# A nanobody against a Streptomyces proteinase inhibitor

One leucine stands out on this target: it sits in a loop and meets the starting nanobody's CDR1, CDR3 and framework at once. The target is an SSI family serine proteinase inhibitor from Streptomyces.

Target sequence: MNRLTRTAALAATLMATCLLAPGTTAHAASGDWLSLTVTRPGTTGGDTRAALLLCDPPQGHPKAAEACAELAAADGDFSRLGDKDTLCPLIYAPVRASAQGSWHGKRIDFERTYGNACEMGAETGSVFALEG

Starting nanobody: QVQLVESGGGLVQAGGSLRLSCAASGSIFSRNTVGWYRQAPGKQRELVAAINSRGRTEYADSVKGRFTLSRDNAKNTVYLQMNSLKPEDTAVYYCNVVADPDYWGQGTQVTVSS

The two are predicted to dock like this:
Amino acid sequence: MNRLTRTAALAATLMATCLLAPGTTAHAASGDWLSLTVTRPGTTGGDTRAALLLCDPPQGHPKAAEACAELAAADGDFSRLGDKDTLCPLIYAPVRASAQGSWHGKRIDFERTYGNACEMGAETGSVFALEG
Amino acid sequence: QVQLVESGGGLVQAGGSLRLSCAASGSIFSRNTVGWYRQAPGKQRELVAAINSRGRTEYADSVKGRFTLSRDNAKNTVYLQMNSLKPEDTAVYYCNVVADPDYWGQGTQVTVSS
């Protein structure tokens, strides 16, 4: 009866399984950003406030955390912003709001003039609250 | 361009009622506060009633309990029901929306005889 004992030599091979992508295009991360302006035309000229809103993390805006949360809840749809239960004063003091940027890979290009700041706040919540 | 048109004014005896309408040529009432003003000859224009896009209302003390402001979304119209009218309610009544631009109707005359 043949007893064949064959032991295979085990070569220990260390395998580096690191498949991490080197070098990142952090600028290419689907950065949510909005360049915001509010302009108040006056008798001697306009007064403009501006901010660059970032949301990851929230920064660059006097109310960045609130504005980012409101935009997320609306999924970047400006028509879904605001608390419309406010009864605003009927005072004509026009303000122009504009937003340009990117939200979840979609281009944002919004501009609207409101009859006063209260109507703007009722329609847009904290997004155009640029008074620090 | 949005236009506001008031209607429903006229001559009525004291204690009577009128219903004013403010019709818009576009969808402006669903997004803005709407007000009714009145102006008697030689007097300042005064706010009578206001309604927001959700139907919250406020009234001047002089008309509270007598006037009711409402809206009809299907007709793009705001109504001012005026009951228990008094001679002091005699005025031109204006509908207003503060938007871009500031919108005013041409007014409707209400005359309350004693």
């Amino acid at each position: 009866m043949n007893r064949l004992t064959r032991t295979a030599a085990l070569a220990a091979t260390l395998m580096a399984t690191c498949l991490l992508a080197p070098g990142t295009t952090a600028h290419a991360a689907s950065g949510d950003w909005l360049s915001l302006t509010v302009t108040r035309p006056g008798t001697t000229g306009g007064d403009t406030r501006a901010a660059l809103l970032l949301c990851d993390p929230p920064q660059g805006h006097p109310k960045a955390a609130e504005a980012c949360a409101e935009l997320a809840a609306a999924d970047g749809d400006f028509s879904r912003l605001g608390d419309k239960d406010t009864l605003c004063p009927l005072i004509y003091a026009p303000v122009r709001a504009s937003a340009q940027g990117s939200w979840h890979g979609k281009r944002i290009d919004f501009e609207r003039t409101y009859g006063n700041a209260c109507e703007m706040g009722a329609e847009t919540g904290s997004v155009f609250a640029l008074e620090g | 361009q949005v236009q506001l048109v008031e209607s429903g004014g006229g001559l009525v005896q004291a204690g009577g009622s009128l219903r004013l309408s403010c019709a818009a040529s576009g969808s402006i009432f669903s997004r803005n506060t709407v007000g009714w003003y009145r102006q008697a000859p030689g007097k300042q224009r005064e706010l009578v009633a206001a309604i927001n896009s959700r139907g919250r209302t406020e009234y001047a003390d002089s008309v509270k309990g007598r006037f009711t402001l409402s809206r009809d979304n299907a007709k793009n119209t705001v109504y001012l029901q005026m009951n228990s009218l008094k001679p002091e309610d005699t005025a031109v009544y204006y509908c207003n929306v503060v938007a871009d631009p500031d919108y005013w109707g041409q007014g409707t005359q209400v005359t309350v005889s004693s």

Numbering runs sequentially along each chain, without an antibody scheme. The leucine is the target's Leu90, and the site also takes in the loop around it, the strand from Arg112 to Tyr114, and helical Glu119 and Glu123. All structures and binding effects here are computed, not measured. Each design mutates the working design, the best so far, and is compared with it.

## The target's strand and leucine loop

Q: What is the net effect on binding of R31Y, in CDR1?

A: A predicted net loss. The binder's Arg31 forms a salt bridge with the target's Glu123, though it also lies against the like-charged Arg112. Tyrosine gives up that bridge, but this design yields no reliable pose, so the cause is uncertain.

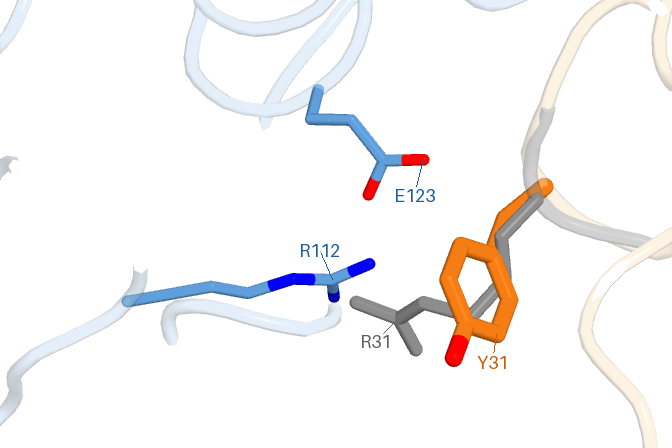
R31Y laid onto the earlier pose near Arg112 and Glu123, with the old side chain gray, the new one orange and target residues blue. Dashes in these pictures mark polar contacts in a single prediction; the description keeps to bonds found in a majority of the models.

Q: Is D100H, in CDR3, likely to harm binding?

A: Yes, the predicted harm is large. The binder's Asp100 rests against the target's Thr113, and with histidine the complex cannot be modelled confidently. The bulkier ring or the lost charge may be responsible.

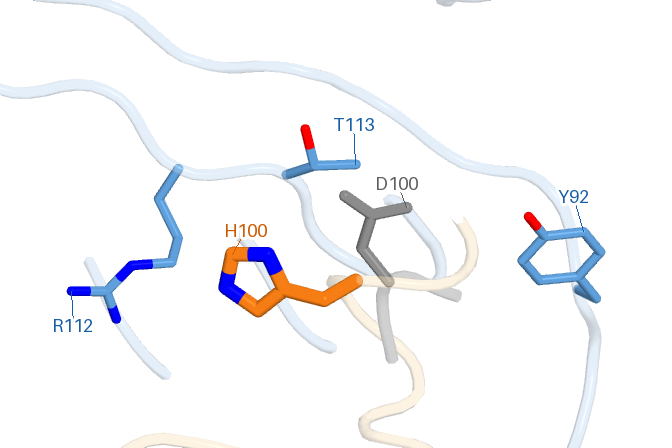
D100H with the target's Tyr92, Arg112 and Thr113.

Q: How does R31T alter the interaction?

A: It leaves the predicted interaction essentially unaltered. Threonine loses the salt bridge to the target's Glu123, but removes the like-charge pairing with Arg112 and hydrogen bonds to it instead. These changes plausibly cancel, and Arg31 stays.

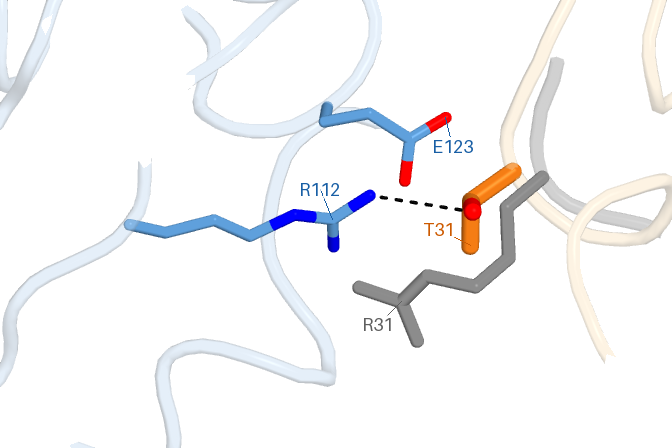
R31T with the target's Arg112 and Glu123.

Q: Should we expect A50H, in CDR2, to boost binding?

A: No, expect a steep decline. The binder's Ala50 only grazes the target's Leu87 and Leu90, and histidine gives no dependable pose. A polar ring probably finds too little room beside these leucines.

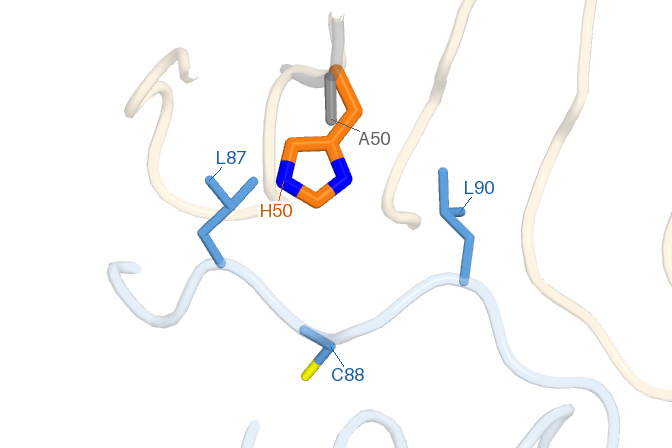
A50H laid onto the earlier pose near the target's Leu87, Cys88 and Leu90.

## CDR3 beside the target's Tyr92

Q: What does D102E do to binding overall?

A: No net effect is predicted. Aspartate and glutamate both lie against the target's Tyr92. A longer side chain with the same charge seems to offer nothing new, so Asp102 stays.

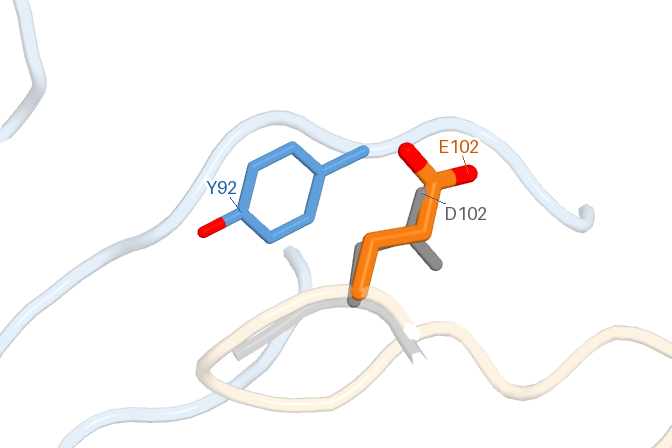
D102E with the target's Tyr92.

Q: Is A99G likely to be harmful?

A: No, it is predicted to be about neutral. The binder's Ala99 brushes the target's Tyr92 and Gly115, whereas the glycine lies loosely near Lys84, Arg112 and Glu123 in a different pose. That shift makes the tie hard to interpret, and alanine is retained.

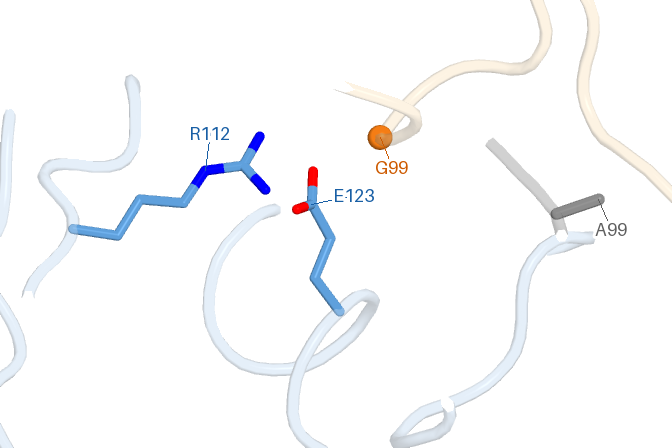
A99G with the target's Arg112 and Glu123, the old binder laid onto the new pose.

Q: How does D102N change the interaction?

A: The predicted interaction is enhanced. Asparagine keeps the contact with the target's Tyr92, and elsewhere the binder's Arg54 gains a hydrogen bond to the backbone of Asp83. Since glutamate makes no difference, a neutral side chain may suit the aromatic ring better than an acid does. D102N joins the working design.

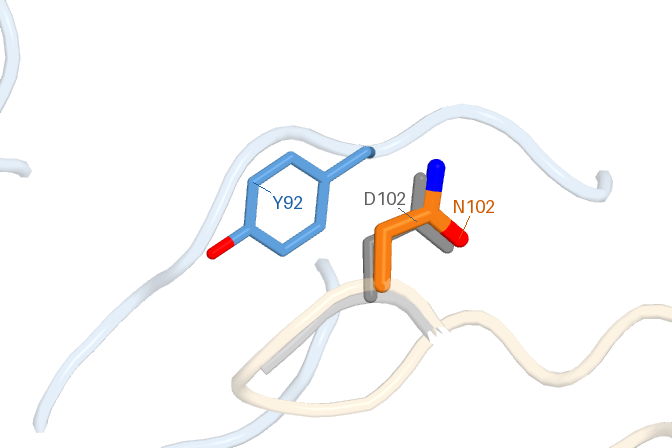
D102N with the target's Tyr92.

## Across the three CDRs

Q: Should we expect a boost from N52Y, in CDR2?

A: No, a large decline is predicted. The binder's Asn52 hydrogen bonds to the target's Asp85 and the backbone of Thr86, while nestling against Thr86 and Leu87. Tyrosine gives no trustworthy pose, and probably cannot reproduce that compact polar fit.

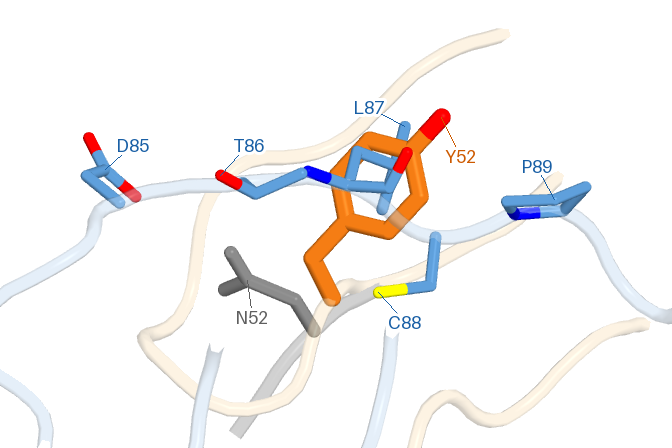
N52Y laid onto the earlier pose along the target's loop from Asp85 to Pro89.

Q: With Asn102 in place, what is the net effect of R31T?

A: Again, no net effect is predicted. Threonine trades the salt bridge with the target's Glu123 for a hydrogen bond and packing with Arg112, and the binder's Arg54 loses its bond to Asp83. Arg31 stays, although its bridge looks replaceable.

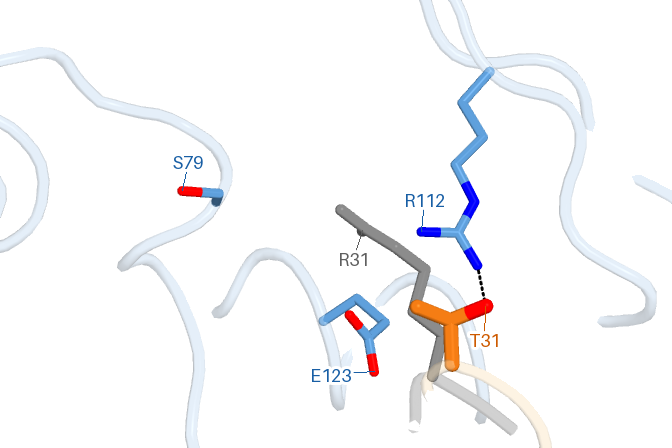
R31T with the target's Ser79, Arg112 and Glu123.

Q: Is A99F, in CDR3, likely to hurt binding?

A: Yes, severely, by prediction. Like alanine, phenylalanine only skims the target's Tyr92 and Gly115, now also brushing Thr113, while the binder's Asp100 gains contact with Pro94. These contacts do not explain the drop.

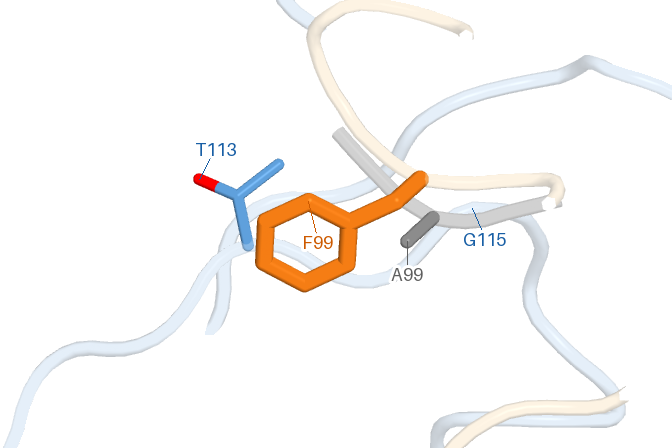
A99F with the target's Thr113 and Gly115.

Q: How does G35F, in CDR1, affect the interaction?

A: The predicted interaction is greatly diminished. The binder's Gly35 makes only glancing contact with the target's Leu90, and phenylalanine leaves no credible pose. Having no side chain, glycine may leave space that the leucine needs.

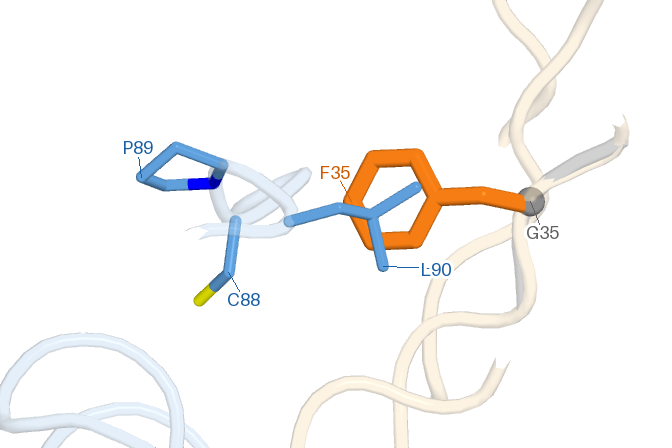
G35F laid onto the earlier pose near the target's Cys88, Pro89 and Leu90.

## The edges of CDR3 and CDR1

Q: Should we expect P101Q to strengthen binding?

A: Yes, a boost is predicted. Proline and glutamine alike hardly reach the target's Tyr92, but their neighbours change: the binder's Ala99 gains a backbone hydrogen bond with the backbone of Gly115, and Asp100's backbone bonds to Tyr92. Meanwhile, the binder's Arg54 and Arg56 lose bonds to the backbones of Asp83 and Asp85. Removing proline's constraint may let CDR3 settle better. P101Q is carried forward.

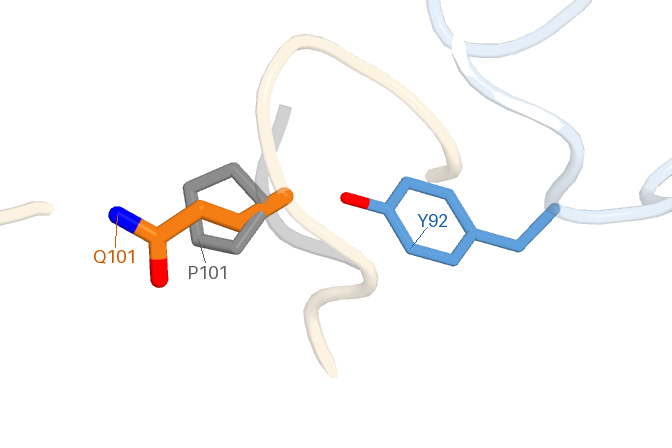
P101Q with the target's Tyr92.

Q: What is the net effect of R31Y and N102V together?

A: A predicted net gain. Tyr31 gives up the salt bridge and the like-charge pairing to lie against the target's Arg112, Tyr114 and Glu123, while Val102 keeps a now nonpolar contact with Tyr92. The binder's Ser53 gains a hydrogen bond to Glu123. Against this, its Arg54 nears the like-charged Lys84 and leaves Asp85, its Asn52 stops packing on Thr86, and its Ala99 loses the bond to Gly115.

Both mutations enter the working design, and neither can be credited alone. R31Y by itself fares worse in the starting design, so its value may depend on the accompanying CDR3 residues.

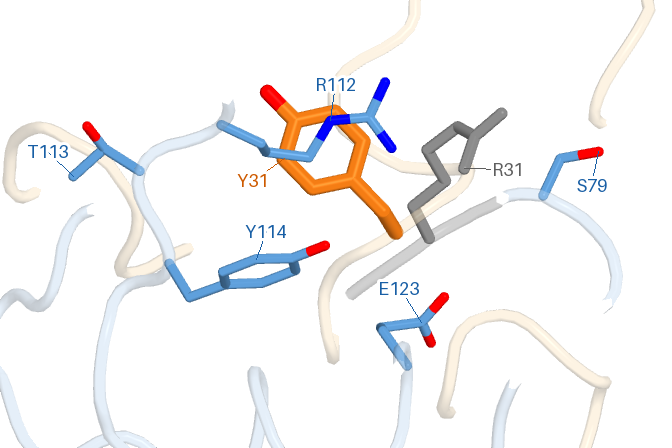
R31Y with the target's Ser79, Arg112, Thr113, Tyr114 and Glu123.

Q: Is N32S, in CDR1, likely to be harmful?

A: No, it is predicted to be beneficial. The binder's Asn32 lightly touches the target's Gly115 and Glu119, and serine only Glu119. The binder's Arg54 also sheds its like-charge pairing with Lys84. The smaller residue may allow a subtle adjustment, though its own contacts explain little. N32S is kept.

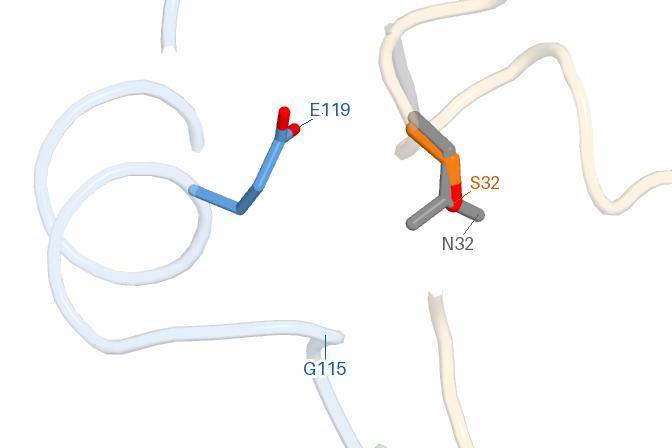
N32S with the target's Gly115 and Glu119.

## CDR2 and CDR3 along the target's loop

Q: How does R56S, in CDR2, alter the interaction?

A: The predicted interaction is about unchanged. The binder's Arg56 now only grazes the target's Lys84, Asp85 and Leu87. Serine adds a hydrogen bond to the backbone of Lys84, but the binder's Ala50 loses its packing on Leu87. The exchange looks even, and Arg56 remains.

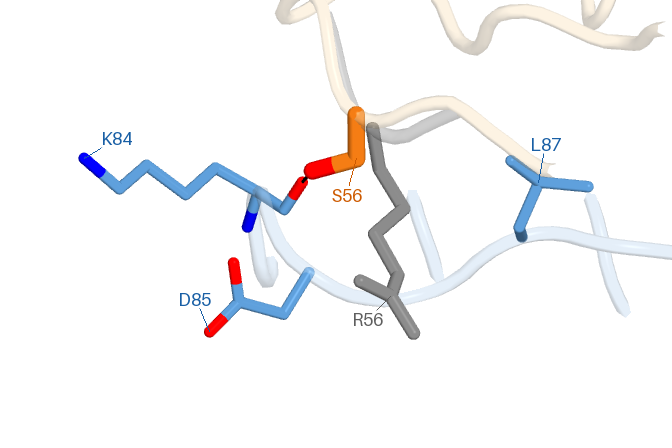
R56S with the target's Lys84, Asp85 and Leu87.

Q: Should we expect N52I with V102L to boost binding?

A: No, expect a large decline. In the working design, Asn52 bonds to the target's Thr86 backbone and touches Leu87, while Val102 rests on Tyr92. The double mutant has no reliable pose. Isoleucine's side chain cannot hydrogen bond, and N52Y also fares badly, so position 52 is the likelier cause, but V102L cannot be cleared.

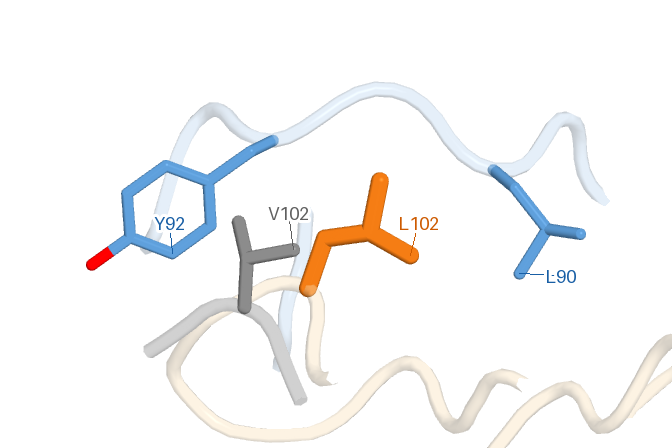
V102L laid onto the earlier pose near the target's Leu90 and Tyr92.

## What this target wants from a binder

The best design overall carries R31Y, N32S, P101Q and N102V, the last replacing what begins as Asp102. It is predicted to bind far better than the start, with a confidently modelled interface.

Final nanobody: QVQLVESGGGLVQAGGSLRLSCAASGSIFSYSTVGWYRQAPGKQRELVAAINSRGRTEYADSVKGRFTLSRDNAKNTVYLQMNSLKPEDTAVYYCNVVADQVYWGQGTQVTVSS

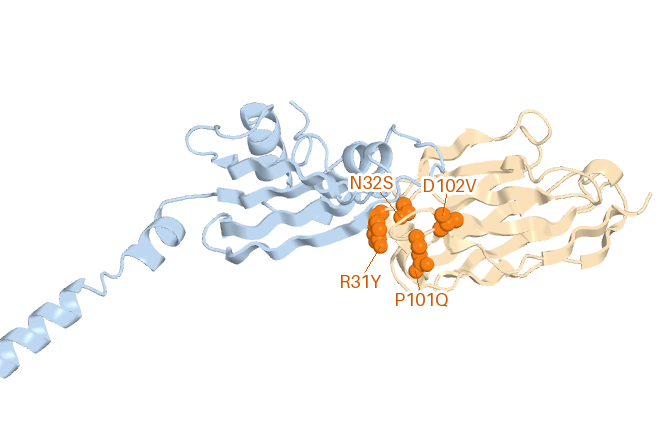
The whole final complex, with the target pale blue, the binder pale orange and side chains that differ from the start as orange spheres.

The predictions favor close packing around the target's hydrophobic loop. The binder's Thr33, Tyr37 and Val98 meet Leu90, its Ala50, Asn52 and Glu58 meet Leu87, and its Val98 and Val102 meet Tyr92. Position 102 does best uncharged, and glutamine is favored over proline at 101.

Polar contacts surround this core. The binder's Asn52 bonds to the Thr86 backbone, Thr33 to Glu119, and Ser53 to Glu123, while its Arg54 bridges to Glu123 and bonds to the Leu81 backbone. The binder's Asp100 rests on Thr113 and bonds to Tyr92 through its backbone. Small, polar serine is favored at 32, and tyrosine at 31 is supported only alongside the CDR3 mutations.

The predictions disfavor bulky rings at binder positions 35, 50, 52 and 99, and histidine at 100. They favor keeping the first four compact, with a hydrogen-bonding side chain at 52.